Mutational analysis of a nanobody against a bacterial YdhG-like domain-containing protein

The target was a bacterial YdhG-like domain-containing protein, modelled with this sequence: MAQIVPTELQTDINCQVLDHVKGLSAHSDIVEALGAAMNPLGDVQFFCPDPQQYLYAVASTKGIIIALAVGMNTIGFRLDDRMKERALVSGGAAYPECGKQWVSFTLFQNDWPKVDIEFWARKAYVAARELER

The starting nanobody, numbered sequentially along its chain, was: EVQLVESGGGLVQPGGSLTLSCAASGFTFSSAIMAWYRQAPGKKRELVAGITRTGYALYADSVKGRFTISRDNAKNSVYLQMNSLRAEDTAVYYCAAYLFDSDDLPSAIVYWGQGTLVTVSS

Co-folded model of the target and the binder:
């Protein structure tokens, strides 16, 4: 069965995201794409409850979930207000299921190069690190 | 001025291999997401493979395990290694470059090459 969500992620700031992703699947391609985008950032913890069962993935830094992969083609990011506004005019959509700071991108097979997931992963990482200060 | 020049297309037997090349100029190659598209007669142009700035590659399901995209930032070039070719791979193959405004608006501007024909004859 799927692994349990790490205790350090079971906090108030993450509860809405965790409620949303519970039990959702994710295509292995978008989980791998998210992992690749997060890997260069350093202090990121990547969690997929059961990659063999095609369950969701989340990425976190300092205990704050900053990105997720769900479904066939959805990647979400937790962004500060400035970057959220930019994302919404750059092909992103509000992701209220995860919270007001969350934006989703749809990686349609023919259009995925239009979404710079490495850029958004970096912005999500920076935004969460600013909260720790 | 952005230019993308494809080469390496040709006639090949089913099961054969080809390597496509795309030489890029007129932009900072290392900052672009690069892709190969193809268009068969009577069909919509479709993404074959894409490769991010850091080298992560994604493939259409129809070519996974057979095609490999790679990039060489020192030569401003992207490649498509095509193995185990099938008749349905017959198409004009296009190189594409996705350029992003790095400051505040990461919306892609897409540039296309002229295409190179791959024919897989039965």
């Amino acid at each position: 069965m799927a692994q349990i969500v790490p205790t350090e992620l079971q906090t108030d700031i993450n509860c809405q995201v965790l409620d949303h992703v519970k039990g959702l699947s994710a295509h292995s391609d978008i989980v791998e794409a998210l992992g690749a985008a997060m890997n260069p950032l350093g202090d990121v913890q990547f969690f997929c409850p059961d990659p063999q069962q095609y369950l969701y993935a989340v990425a976190s830094t300092k205990g704050i979930i900053i990105a997720l992969a769900v479904g066939m083609n959805t990647i979400g990011f937790r962004l500060d207000d400035r970057m959220k506004e930019r994302a919404l005019v750059s092909g992103g959509a509000a992701y209220p299921e995860c919270g007001k700071q969350w934006v989703s991108f749809t990686l349609f097979q023919n259009d995925w190069p239009k979404v710079d997931i490495e850029f958004w992963a970096r912005k999500a990482y920076v935004a969460a690190r600013e909260l720790e200060r | 001025e952005v230019q993308l020049v494809e080469s390496g297309g040709g006639l090949v037997q089913p099961g054969g291999s080809l390597t496509l090349s795309c030489a890029a100029s007129g932009f900072t190659f290392s900052s672009a997401i690069m892709a190969w598209y193809r268009q068969a007669p009577g069909k919509k142009r479709e993404l074959v493979a894409g490769i991010t700035r850091t080298g992560y590659a994604l493939y259409a399901d129809s070519v996974k395990g057979r095609f490999t995209i790679s990039r060489d930032n020192a030569k401003n070039s992207v490649y498509l290694q095509m193995n185990s070719l099938r008749a349905e791979d017959t198409a004009v193959y296009y190189c594409a470059a996705y350029l992003f405004d790095s400051d505040d608006l990461p919306s892609a501007i897409v540039y296309w090459g002229q295409g190179t024909l791959v024919t897989v004859s039965s």

All structures and effects on binding were predicted computationally, and none was measured.

The first mutant combined T54Q in CDR2 with L105V and P106L in CDR3, and was predicted to be strongly deleterious relative to the starting design, which remained the reference. Nanobody T54 had hydrogen-bonded to target E118, while L105 and P106 only grazed the surface around target S90. The mutant could not be placed reliably on the target, possibly because the longer glutamine or the loss of the rigid proline disturbed a loop.

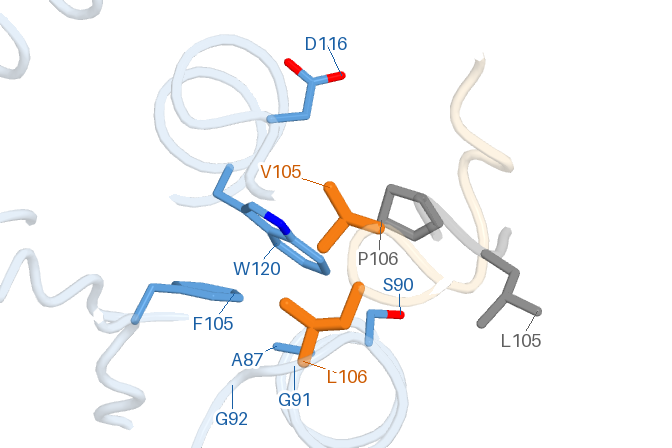
P106L and L105V overlaid on the reference pose near target S90 and W120, with old side chains gray, new ones orange and target residues blue. The close-ups each come from a single predicted structure, whose polar contacts are dashed; the description keeps to bonds found in a majority of the models.

S107D in CDR3 was predicted to be neutral and was not retained. The aspartate turned a marginal contact with target S90 into a hydrogen bond, which may only have repaid the cost of taking a charged group away from water.

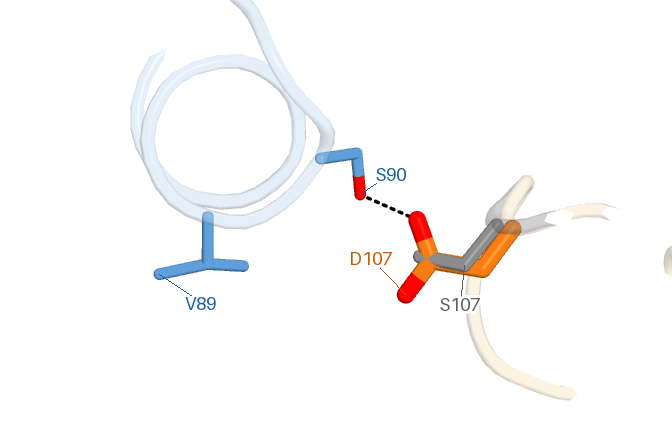
S107D beside target V89 and S90.

The CDR2 mutant T52I/T54N/Y56F came out far ahead in the prediction and became the reference. I52 lost the threonine's hydrogen bond to target E118 but still lay against target W112 and E118. N54 bonded to the backbone of target A36 instead of to E118, and F56 kept the tyrosine's contacts with the helical target residues E32, A33 and A36. Meanwhile, nanobody R53 gained packing and a backbone hydrogen bond with E118. Less polar side chains plausibly suited the tryptophan and alanines, although no single mutation could be credited.

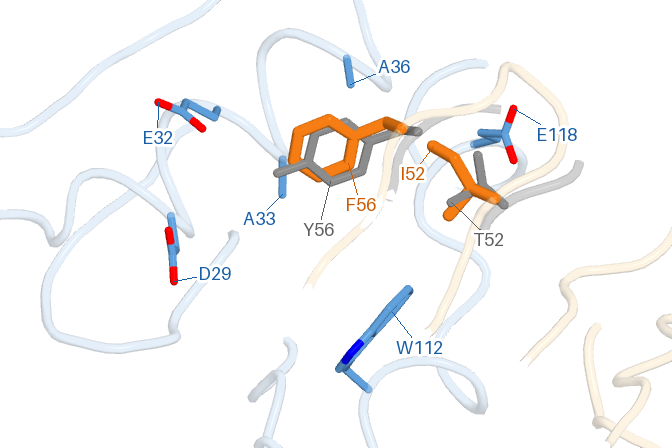
Y56F and T52I with target E32, A33, A36, W112 and E118.

L58E in CDR2 was strongly disfavored by the calculation. The leucine had rested against target D29 and W112, and no dependable binding mode was found with glutamate, which probably weakened the nonpolar contact and brought a negative charge close to D29.

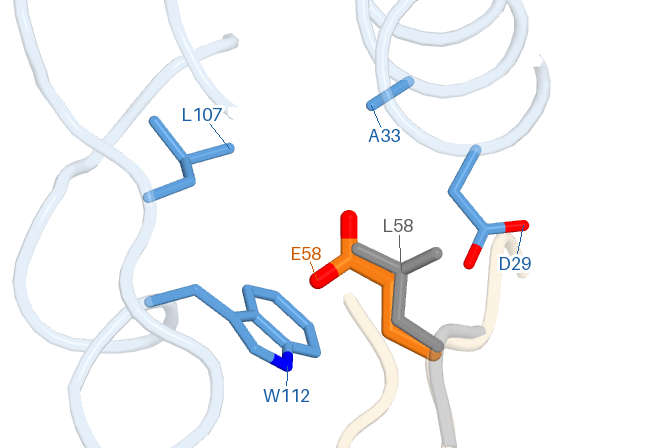
L58E overlaid on the reference pose near target D29 and W112.

L58N was also predicted to be strongly deleterious, leaving the nanobody's position uncertain. Asparagine is uncharged and similar in size to leucine, so repulsion alone could not explain both results. Target W112 appeared to need a hydrophobic partner here.

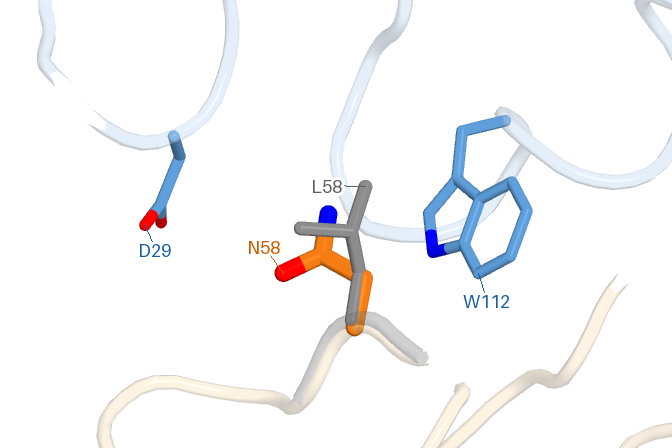
L58N overlaid on the reference pose near target D29 and W112.

The CDR3 pair L105G/A108V was predicted to be beneficial and was carried forward. G105 kept the leucine's slight contact with target R86 and also brushed target F119, while position 108 remained at the edge of target K114. Glycine may have let the loop settle more easily, but the contacts did not explain the gain, especially as nanobody D61 moved near the like-charged target D29.

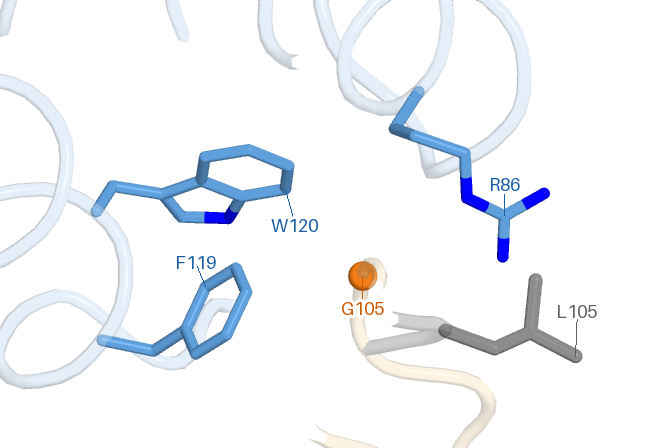
L105G with target R86, F119 and W120.

G50L/N54K in CDR2 came out far behind in the prediction. L50 lay against target W112 and P113, where glycine had scarcely reached W112. K54 met target P40 but lost the asparagine's hydrogen bonds to target A36 and E118. Either that loss or crowding at position 50 could have outweighed the new contacts.

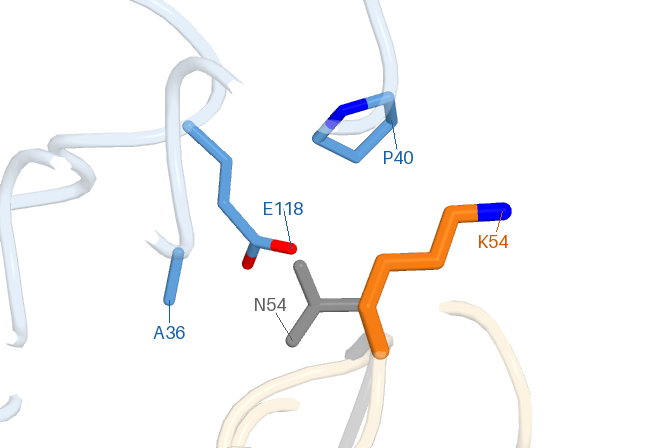
N54K with target A36, P40 and E118.

S107D, tested again in the reference that now carried G105 and V108, was favored by the calculation and adopted. The serine had no stable target contact and the aspartate only skimmed target S90, so direct contacts offered little explanation. The contrast with the earlier neutral result suggested that the effect depended on the surrounding loops.

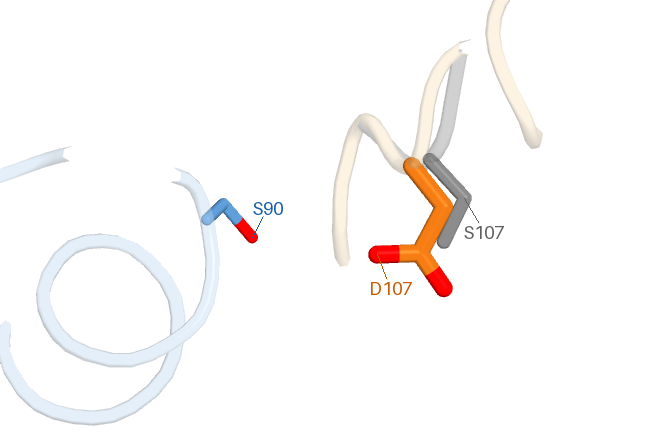
S107D beside target S90.

S31G/R53G/Y98F, with one mutation in each CDR, was predicted to be strongly deleterious and gave no reliable complex. S31 had no consistent partner, but R53 had formed salt bridges with target D116 and E118, and Y98 had lain against target P113 and K114. Since phenylalanine preserves the aromatic ring, loss of the arginine seemed the likeliest cause.

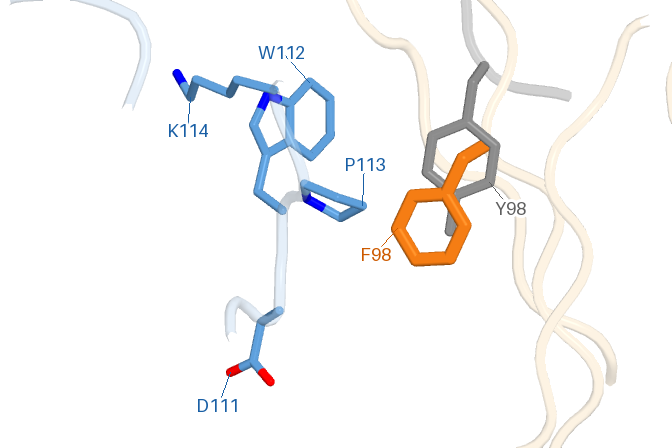
Y98F with target D111, W112, P113 and K114.

L58V came out behind in the prediction, though by less than the polar replacements had. Valine kept the contact with target W112 and exchanged target D29 for F108. Elsewhere, nanobody I33 gained contact with target D116, and nanobody D107 formed a salt bridge with target R86. These additions did not compensate, suggesting that leucine's longer reach mattered as well as its hydrophobicity.

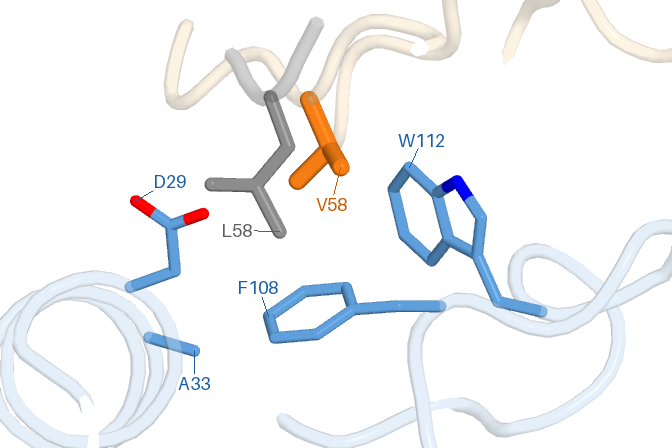
L58V with target D29, F108 and W112.

I52K/Y98G was heavily disfavored by the calculation, and its binding mode was unresolved. Lysine introduced a charge where isoleucine had met target W112 and E118, and glycine removed the ring that had covered target P113 and K114. Either change could have undermined packing on this central stretch of the target.

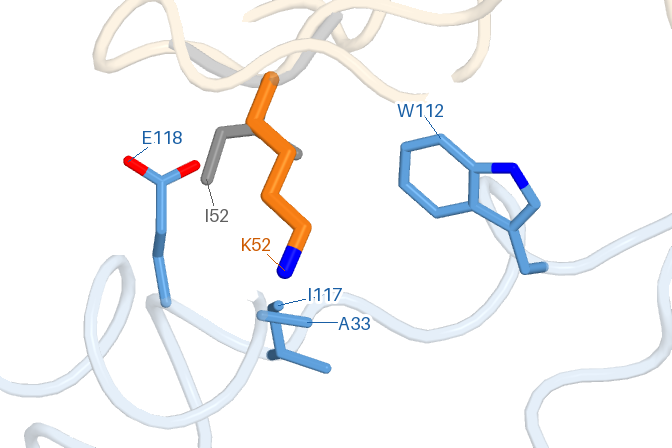
I52K overlaid on the reference pose near target W112 and E118.

I52K/F56Y/S102M likewise came out far behind, with no trustworthy placement. F56Y restored a hydroxyl beside target E32, A33 and A36, and S102M enlarged a CDR3 residue that had only grazed target F119. The recurrence of I52K suggested that lysine was a poor fit despite the nearby acidic target E118, although it was never tested alone.

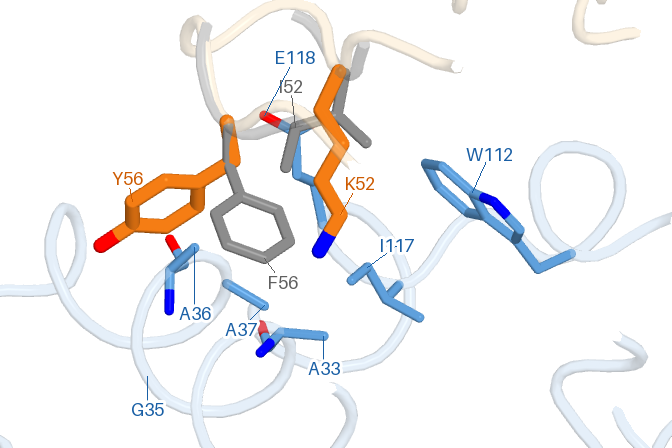
I52K and F56Y overlaid on the reference pose near target A33, A36, W112 and E118.

G50F/F56R was predicted to be strongly deleterious. F50 reached target W112 and P113, and R56 formed a salt bridge with target E32 while losing target A33. However, nanobody I33 lost contact with P113, and nanobody L47 and I52 both lost W112. The bulky ring at position 50 appeared to displace its neighbors, consistent with the result for the mutant containing G50L.

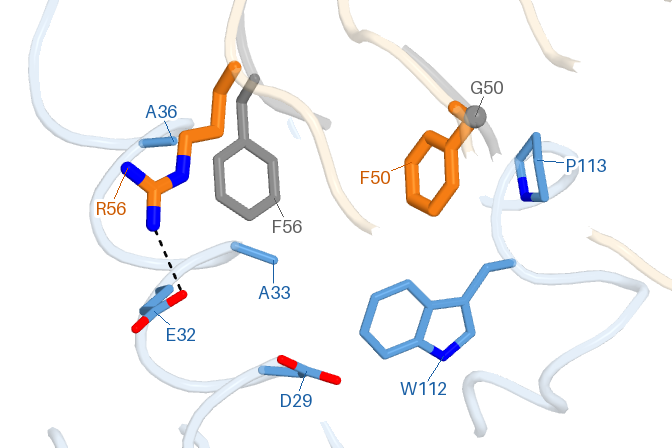
F56R and G50F with target E32, A33, A36, W112 and P113.

R53G/Y98F was strongly disfavored by the calculation and could not be positioned with confidence, so S31G had not been required for the earlier loss. Removal of the salt bridges to target D116 and E118 remained the simplest explanation, but a role for the tyrosine hydroxyl near target P113 and K114 was not excluded.

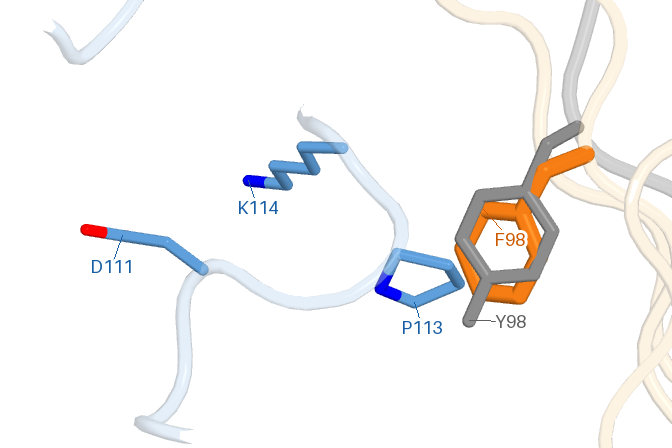
Y98F with target D111, P113 and K114.

I51Y/D103H/D104W came out far behind in the prediction and yielded no well-defined complex. I51 in CDR2 had made slight contact with target W112. In CDR3, D103 had no stable partner and D104 had bonded through its backbone to target R86. The larger rings may have distorted the loops, and removing two acids may have reduced attraction to R86.

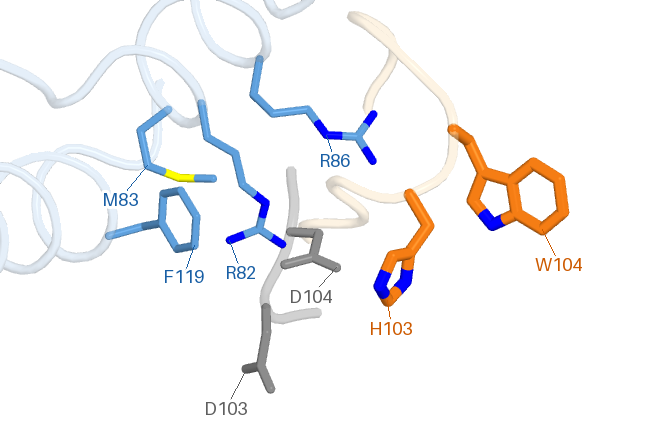
D104W and D103H overlaid on the reference pose near target R82, R86 and F119.

N54S/Y98G was predicted to be strongly deleterious, again without a reliable binding mode. The shorter serine may have failed to reach the backbone of target A36, while glycine removed the side chain that had rested on target P113 and K114. The two effects could not be separated.

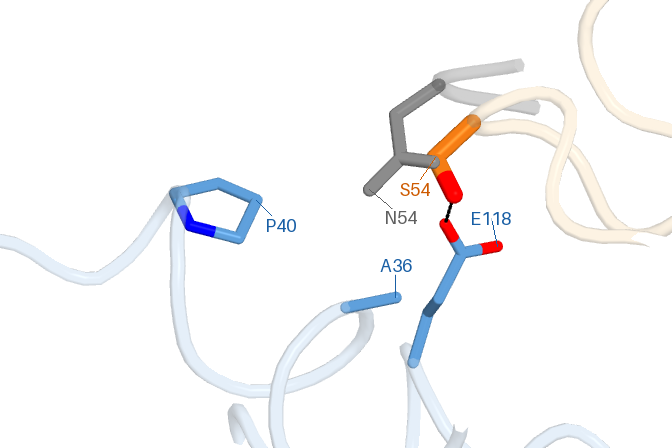
N54S with target A36, P40 and E118.

The best design carried T52I, T54N, Y56F, L105G, S107D and A108V, and came out far ahead of the start, with a confidently predicted interface. Its sequence was: EVQLVESGGGLVQPGGSLTLSCAASGFTFSSAIMAWYRQAPGKKRELVAGIIRNGFALYADSVKGRFTISRDNAKNSVYLQMNSLRAEDTAVYYCAAYLFDSDDGPDVIVYWGQGTLVTVSS

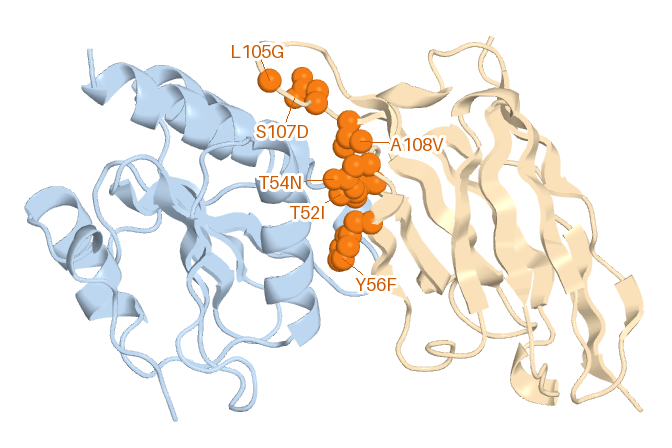
The final complex, with the target pale blue, the nanobody pale orange and side chains that differ from the start as orange spheres.

Overall, the predictions favored a binder that surrounded target W112 and P113 with nonpolar side chains, here I33, L47, I52, L58 and the ring of Y98. The evidence was most direct at position 58, where leucine was preferred to valine and greatly preferred to glutamate or asparagine. Beside this core, the favored CDR2 paired a positive R53 with target D116 and E118, a hydrogen-bonding N54 with the backbone of target A36, and an aromatic F56 with the same target helix. Framework residues Y37 and L47 bonded to target N110, and nanobody K64 paired with target D29. In CDR3, F100 lay against target K114 and D116, and P106 against target S90, F119 and W120, while G105 with V108, and then D107, helped with little direct contact.

The calculations argued against polar residues at binder position 58 and, on the less direct evidence of combined mutations, against bulk at 50, lysine at 52 and replacement of R53 or Y98. A new salt bridge or hydrogen bond did not by itself improve predicted binding, particularly when existing packing was lost.